The target is bacterial small ribosomal subunit protein uS9: MKEVIDTVGRRKTSVARAFLTPGKGTVTVNKRPVEEYFKDEFKRQQALRPLTLCEKAEEFDVKINVQGGGLSGQSGAVSLAIARALTESDEALRAVLRTERLLTRDPRMVERKKFGRKKARKRFQFSKR

The starting antibody Fv, numbered sequentially along each chain, is: VH: QVQLQESGPGLVKPSETLSLTCTVSGFSLLYYALHWVRQAPGKGLEWLGVILGDGYANYNTPFTSRLTISVDTSKNQFSLKLSSVTAADTAVYYCARGHDTAFGHWGQGTLVTVSS VL: EIVLTQSPDFQSVTPKEKVTITCRASQSIGKLFHWYQQKPDQSPKLLIKHVTELLSGIPSRFSGSGSGTDFTLTINSLEAEDAATYYCQQRDGLLYTFGQGTKLEIK

Here is the predicted structure of the unmutated complex.
């Protein structure tokens, strides 16, 4: 008897649904290996950061169905879905995921930047953070 | 089989930079948190910092101005540089792999002595 | 920053006795809390992760318990080979901290 954790994450127009089961670390997106779906290393790392941050790389198999938007939005939607699934698997992970802002795609964070930032913006230099 | 091994000079002069490398095998650096921990002679364990495979790092507060941790996934290595060392930095330095926020695999440790 | 304070710093114990080591956090923490054993001239060895989960190969006489700010490592019937220094460790955000250690010696 194995429980499947089933969560949803949204980013812009992208929607991801993650199915988490105990396993060996296999990650698929729309029935393809994650390395084939997100070929860009940065988008792939963004999508998987909840697993890396929680140090669960070999604990679960993750199947993801994602739709809508482009790969950048989909990467964020996948990240949120996985983060929510990890929190359901172990509530203790909520704190670290919150600290790195992986449990929310908060519109207020964007609004704060708009209000408090002379953009824009992005990167004019360095800076970053 | 997961293995980590520290390497670097065992003697460093005061005010210079302590530089160590951890070579790993049996796992992908991309998916794990990688740590440096030290232990001064006769003292407890002191966490120094962590790095993820994408280069994101965080350091223990007292070391933020002197410590840099870096990763080279193509060489299966991550490294520590601690600048402006003093005798207080004499310790056994360990590298470790994080799993479930615990340190399940450790290198053997390497003693670094800071002395004139 | 979370500080972990272990008690006692040192304990001289007799084989077959029950030994309890405590670790107190400066503020409430979750279950990202672990115990290590370190014998002289060796690397630390993870004994228990997530407060209560005994790692493969660790004798069943070891157990962990606790929540919030108070955590305990118990050795139900001490063996001579258990003479070592024990550390608790936790993660909060992206900061990891160790307790100061508890040294157990055999009488």
């Amino acid at each position: 008897m194995k429980e499947v954790i089933d969560t949803v994450g949204r980013r812009k127009t992208s929607v991801a649904r993650a199915f988490l089961t105990p396993g060996k670390g296999t990650v698929t997106v729309n029935k393809r290996p994650v390395e084939e779906y997100f070929k860009d290393e940065f988008k792939r790392q963004q999508a998987l950061r909840p697993l890396t941050l929680c140090e669960k790389a070999e604990e679960f198999d993750v199947k993801i169905n994602v739709q809508g938007g482009g790969l950048s939005g989909q990467s964020g939607a996948v990240s949120l879905a996985i983060a929510r699934a990890l929190t359901e698997s172990d509530e203790a992970l909520r704190a670290v995921l919150r600290t790195e802002r992986l449990l929310t795609r908060d519109p207020r964070m964007v609004e704060r930047k708009k209000f408090g930032r002379k953009k824009a913006r992005k990167r004019f230099q360095f800076s970053k953070r | 089989q997961v293995q980590l091994q520290e390497s670097g000079p065992g003697l460093v002069k005061p005010s210079e930079t302590l530089s160590l490398t951890c070579t790993v095998s049996g796992f992908s650096l991309l998916y794990y948190a990688l740590h440096w921990v030290r232990q001064a002679p006769g003292k407890g364990l002191e966490w120094l910092g962590v790095i993820l495979g994408d280069g994101y790092a965080n350091y223990n507060t007292p070391f933020t101005s002197r410590l840099t941790i870096s990763v080279d996934t193509s060489k299966n290595q991550f490294s520590l540089k601690l600048s402006s060392v003093t005798a207080a930095d004499t310790a056994v330095y360990y590298c470790a792999r994080g799993h479930d926020t615990a340190f399940g695999h450790w290198g053997q440790g390497t003693l670094v002595t800071v002395s004139s | 920053e979370i500080v972990l304070t272990q008690s006692p710093d040192f304990q001289s114990v007799t084989p077959k006795e029950k030994v309890t080591i405590t670790c107190r956090a400066s503020q409430s923490i979750g279950k990202l809390f672990h115990w290590y054993q370190q014998k002289p001239d060796q690397s630390p060895k993870l004994l228990i992760k997530h407060v209560t989960e005994l790692l493969s190969g660790i004798p069943s006489r070891f157990s962990g318990s606790g929540s919030g700010t108070d955590f305990t490592l118990t050795i139900n019937s001490l063996e001579a080979e258990d003479a070592a220094t024990y550390y608790c460790q936790q993660r909060d955000g992206l900061l990891y901290t160790f307790g100061q250690g508890t040294k157990l010696e055999i009488k």

All structures and binding outcomes here are a computer model's predictions, not measurements.

What happens with heavy-chain Y31W, which replaces a tyrosine that hydrogen-bonds to target Glu35 and rests against Leu48?

Prediction: Modelled binding is essentially unchanged, so the starting design remains the reference, the best so far. The pose shifts, and tryptophan touches target Leu48 and Ala57 without the hydrogen bond. Extra packing may offset that loss.

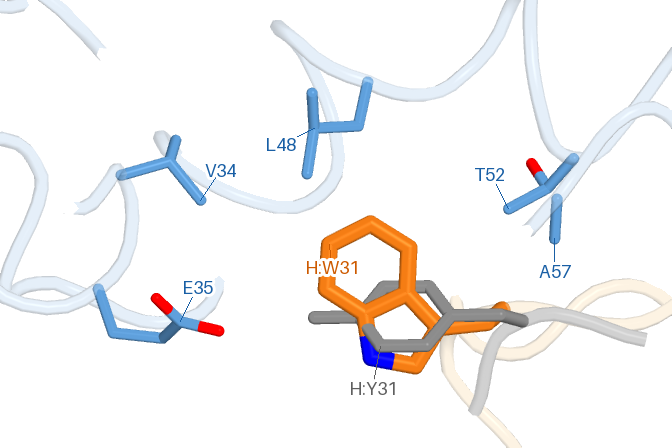
Heavy-chain Y31W near target Glu35, Leu48 and Ala57, with the old side chain gray, the new one orange and target residues blue. The close-ups each come from a single predicted structure, whose polar contacts are dashed; the discussion ignores those that don't recur across predictions.

What about heavy-chain D54H with light-chain R91Y? The aspartate touches target Gln45 and forms a salt bridge with Arg49. The arginine pairs with target Glu55 and hydrogen-bonds to the Leu53 backbone.

Prediction: The candidate scores far below the reference, and the model cannot place it reliably. Removing both salt bridges is a plausible cause, though the mutations cannot be judged separately.

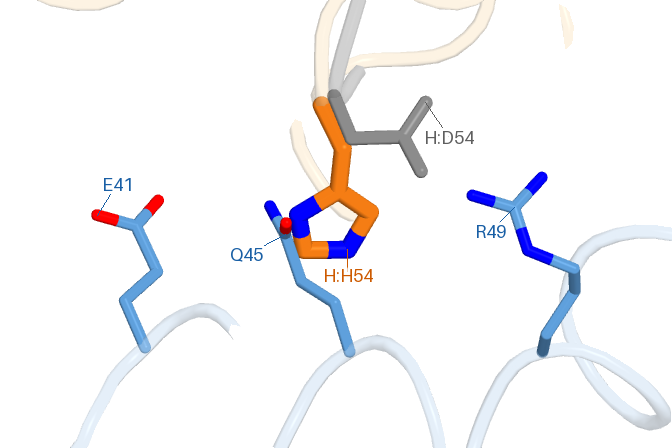
Heavy-chain D54H, overlaid on the earlier pose, near target Gln45 and Arg49.

Heavy-chain Ala33 sits against target Glu55. How does A33K fare?

Prediction: Computed affinity is much lower, with no dependable pose. Although lysine complements glutamate's charge, it may be too long for this space.

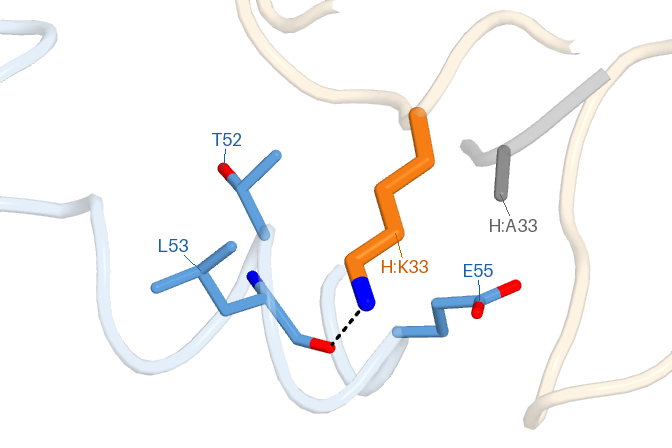
Heavy-chain A33K beside target Thr52, Leu53 and Glu55.

How do heavy-chain L52D and D100S do together? Leu52 lies against target Thr52. Asp100 makes a backbone-to-backbone hydrogen bond with target Glu55 and a salt bridge with Lys56, close to the like-charged Glu59.

Prediction: The pair is predicted to be very harmful. No clear binding geometry emerges, but charging a packing residue and removing a salt bridge could both contribute.

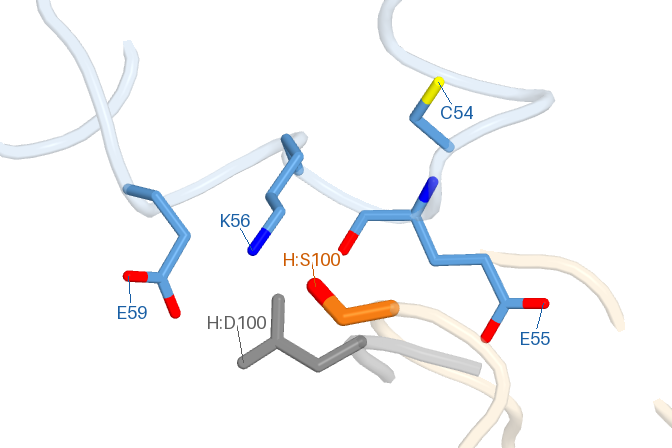
Heavy-chain D100S, overlaid on the earlier pose, near target Glu55, Lys56 and Glu59.

What does heavy-chain A102L do in CDR-H3, where the alanine only grazes target Glu55?

Prediction: It appears harmless, scoring about level with the reference, which stays. The pose shifts and heavy-chain His35 gains a hydrogen bond to target Glu55, but leucine itself still makes little contact, suggesting a peripheral position.

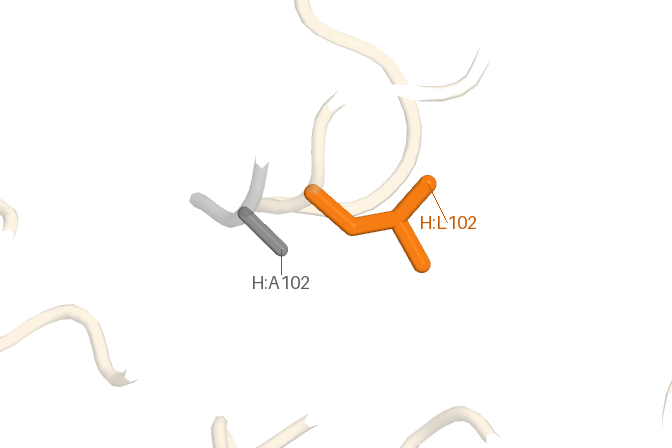
Heavy-chain A102L, with no target residue close enough to draw.

What follows from heavy-chain H99R plus light-chain G30S? His99 hydrogen-bonds to target Glu55 through its backbone, and both touches and hydrogen-bonds to Glu59. The glycine has no lasting contact.

Prediction: The modelled interface improves, and this candidate becomes the reference. In a shifted pose, Arg99 keeps the backbone bond, lies against target Glu58 and forms salt bridges with Glu58 and Glu59, while light-chain Ser30 brushes target Ala92. Heavy-chain Tyr56 and Asp100 gain packing with target Arg112 and Glu59, respectively. A positive charge plausibly suits this acidic patch, but neither mutation is tested alone.

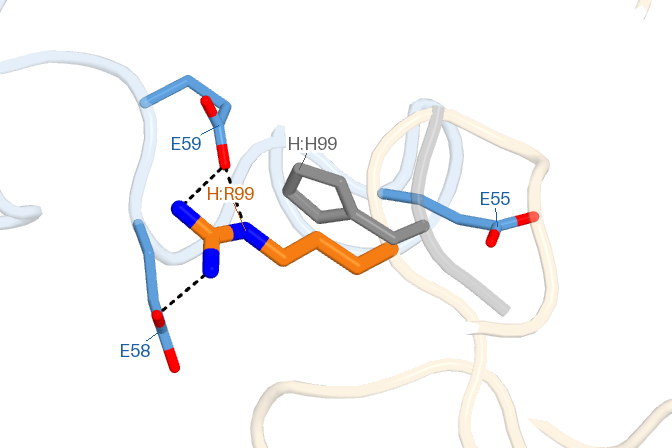
Heavy-chain H99R beside target Glu55, Glu58 and Glu59.

What if heavy-chain R99L replaces that arginine, now paired with target Glu58 and Glu59?

Prediction: Predicted affinity is higher, and Leu99 joins the reference. The pose shifts, keeping the backbone bond to target Glu55 and the packing against Glu58. The salt bridges go, as do heavy-chain Tyr56's contact with target Arg112 and heavy-chain Thr101's backbone bond to target Glu55. The contacts do not explain the gain, though fit may matter more than charge here.

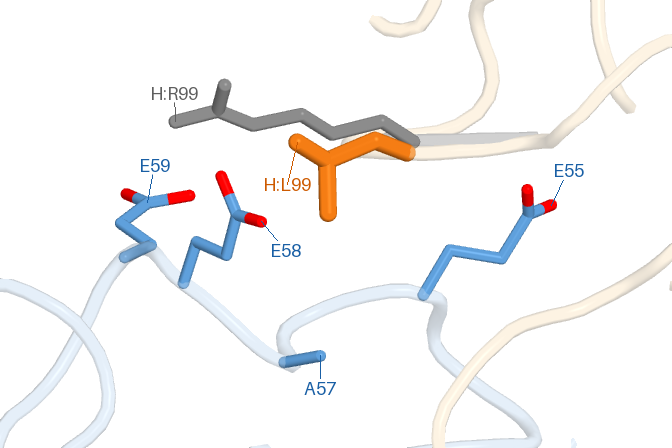
Heavy-chain R99L near target Glu55, Glu58 and Glu59.

Heavy-chain Leu52 now nestles against target Thr52 and Leu53. What is the effect of L52N?

Prediction: Predicted binding is sharply reduced. The antibody adopts a different pose, with asparagine hydrogen-bonding to the target's Lys39 backbone and to Arg44, which it also leans on. A polar amide probably cannot replace leucine's hydrophobic packing at the original site.

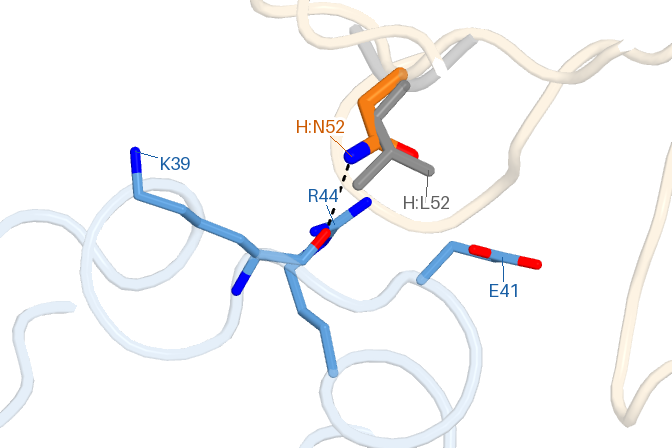
Heavy-chain L52N near target Lys39 and Arg44, with the old binder overlaid on the new pose.

Where do heavy-chain Y32T and G53L lead? Tyr32 covers target Ala57 and Glu58 and hydrogen-bonds to the latter, while the glycine's backbone bonds to target Gln45.

Prediction: The modelled interface deteriorates badly. Threonine only skims target Thr52, and leucine scarcely reaches target Gln45. Heavy-chain Asp100 gains packing with target Lys56, but heavy-chain Leu30 loses target Glu41, and heavy-chain Leu99 loses target Glu55 and Glu58. The missing ring, crowding at the former glycine, or both could be responsible.

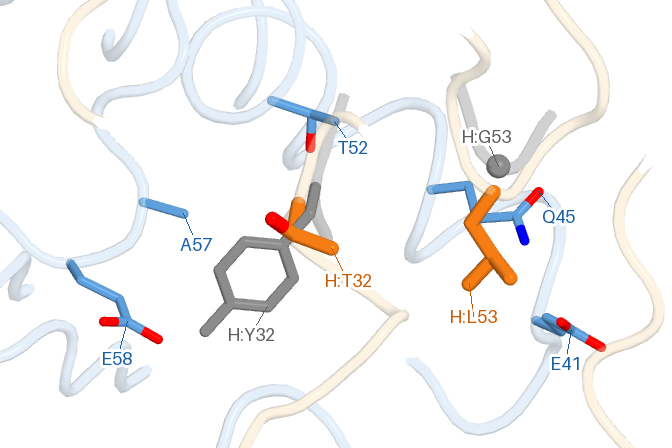
Heavy-chain Y32T and G53L near target Gln45, Thr52, Ala57 and Glu58.

How does heavy-chain D100S behave alone, removing the charge that attracts target Lys56 but sits close to Glu59?

Prediction: It scores below the reference. Serine keeps the backbone bond with target Glu55 and hydrogen-bonds to Glu59, and heavy-chain Thr101 regains its backbone bond to target Glu55. The lost salt bridge seems to outweigh these additions and any relief from repulsion.

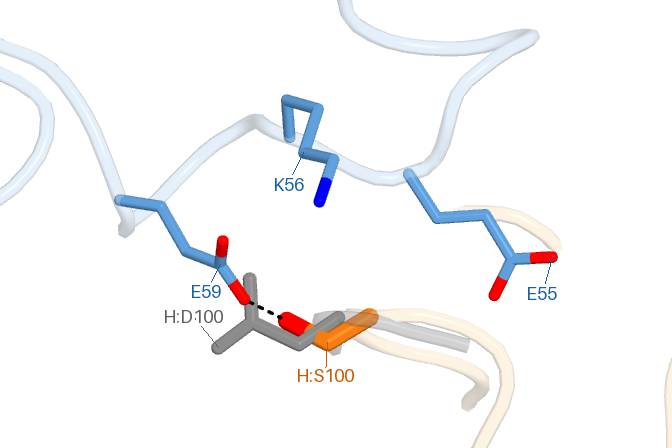
Heavy-chain D100S beside target Glu55, Lys56 and Glu59.

What if heavy-chain L52N comes with light-chain R91N? The leucine contacts target Thr52 and Leu53, and the arginine holds target Glu55 and the Leu53 backbone.

Prediction: Expected affinity is far lower, and the pose is uncertain. L52N alone already causes a large drop, so the cost of R91N remains unknown.

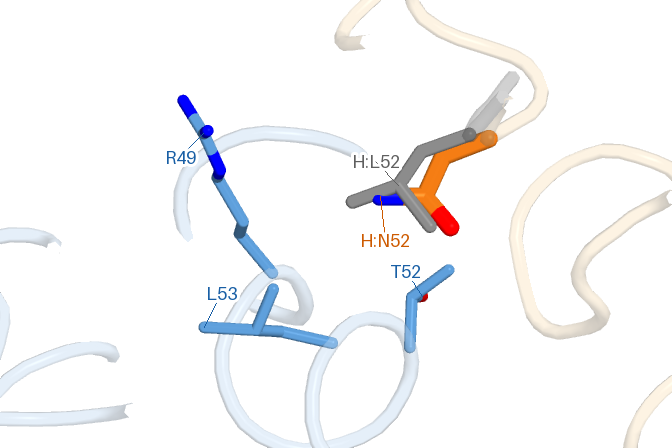
Heavy-chain L52N, overlaid on the earlier pose, near target Arg49, Thr52 and Leu53.

And heavy-chain L52P, which puts proline at that same contact with target Thr52 and Leu53?

Prediction: This mutation is predicted to be strongly harmful. The pose shifts, leaving proline in faint contact with target Arg44. Heavy-chain Asp54 and Tyr56 lose their interactions with target Arg49, and heavy-chain Leu30 leaves target Glu41. Proline probably lacks leucine's reach and may distort CDR-H2.

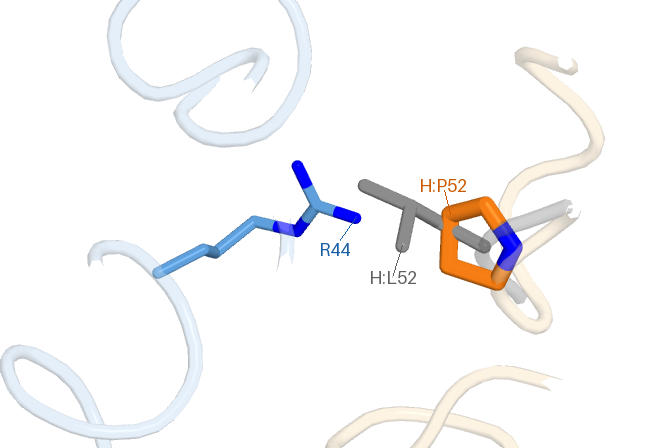
Heavy-chain L52P near target Arg44, with the old binder overlaid on the new pose.

What comes of heavy-chain D100Y, exchanging the partner of target Lys56 and the Glu55 backbone for an aromatic residue?

Prediction: Modelled binding is greatly reduced, with no trustworthy pose to inspect. Like serine, tyrosine gives up the salt bridge, and its bulk may explain the larger penalty.

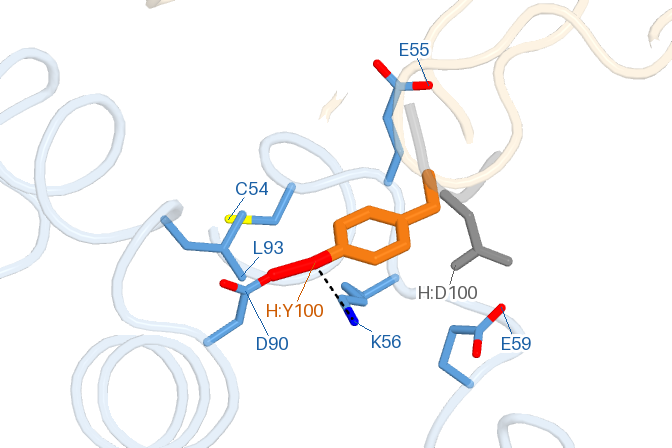
Heavy-chain D100Y near target Glu55, Lys56, Glu59 and Leu93.

Heavy-chain Thr101 makes only glancing contact with target Cys54 and Glu55. What does T101N change?

Prediction: The candidate scores above the reference and takes its place. Asparagine hydrogen-bonds to the target's Cys54 backbone, and its own backbone bonds to Glu55. Heavy-chain His35 also gains a bond to target Glu55, while light-chain Ser30 and Leu32 settle against target Ala92 and Leu93, respectively. The amide likely reaches a backbone partner that the shorter threonine cannot.

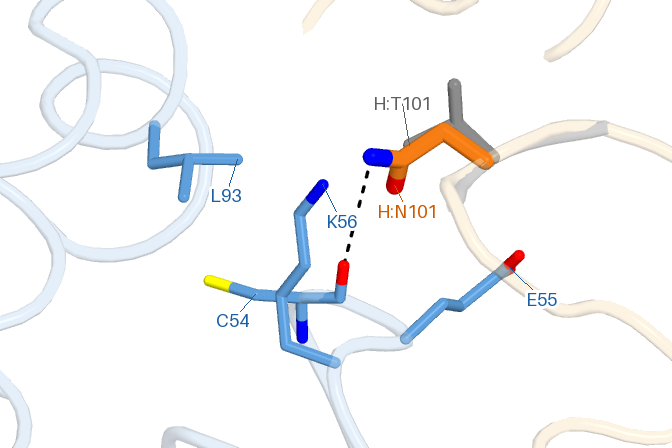
Heavy-chain T101N near target Cys54 and Glu55, with the old binder overlaid on the new pose.

How about heavy-chain A33L with the reversal N101T? The alanine abuts target Glu55, and the asparagine bonds to target Cys54 and Glu55.

Prediction: Computed affinity is lower, so the reference stands. Leucine touches target Thr52 and Glu55, and threonine keeps the Glu55 bond but loses the one to Cys54. Also gone are heavy-chain Tyr56's packing with target Arg49, heavy-chain Leu99's bond to target Glu55 and light-chain Leu32's contact with target Leu93. The reversal could explain the drop, leaving the effect of A33L unclear.

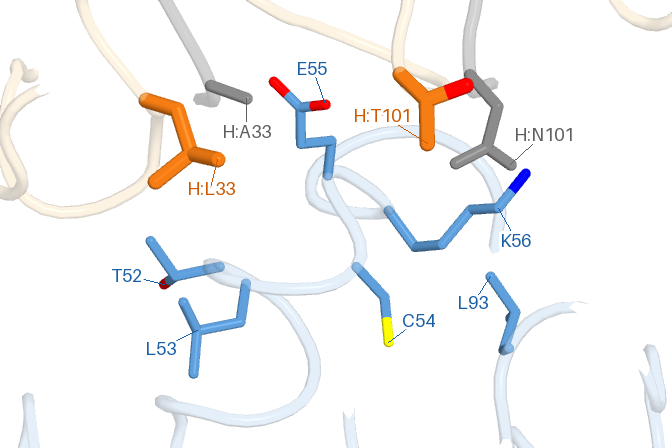
Heavy-chain N101T and A33L near target Thr52, Cys54 and Glu55.

The best design carries heavy-chain H99L and T101N with light-chain G30S, and its predicted binding is much improved over the start: VH: QVQLQESGPGLVKPSETLSLTCTVSGFSLLYYALHWVRQAPGKGLEWLGVILGDGYANYNTPFTSRLTISVDTSKNQFSLKLSSVTAADTAVYYCARGLDNAFGHWGQGTLVTVSS VL: EIVLTQSPDFQSVTPKEKVTITCRASQSISKLFHWYQQKPDQSPKLLIKHVTELLSGIPSRFSGSGSGTDFTLTINSLEAEDAATYYCQQRDGLLYTFGQGTKLEIK

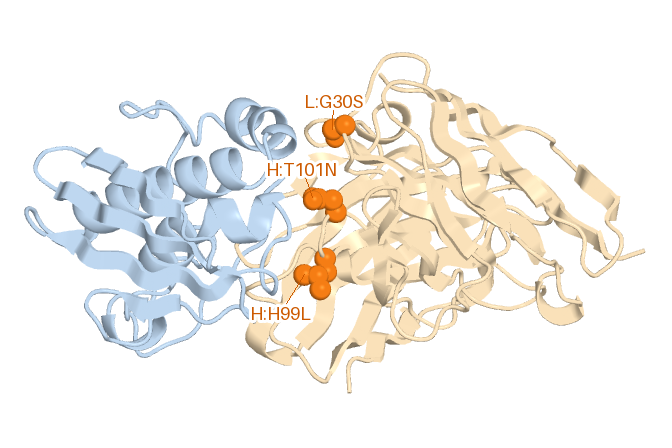
The final complex, with the target pale blue, the binder pale orange and side chains that differ from the start as orange spheres.

The predictions favor a binder that surrounds target Glu55 with polar partners: heavy-chain His35, the backbone of heavy-chain residues 99 to 101, and light-chain Arg91 and Tyr96. On the heavy chain, they prefer leucine at 52 against target Thr52 and Leu53, leucine at 99 against target Glu58, aspartate at 100 for target Lys56, and asparagine at 101 for the target's Cys54 backbone.

Heavy-chain Tyr32, Gly53 and Asp54 and light-chain Arg91 look worth keeping for their packing, hydrogen bonds and salt bridges, although each is changed only alongside another mutation. Heavy-chain positions 31 and 102 tolerate the larger residues tried, without benefit. The heavy-chain choices to avoid are lysine in place of the small Ala33, a polar residue or proline at 52, and loss of the negative charge at 100, especially with added bulk.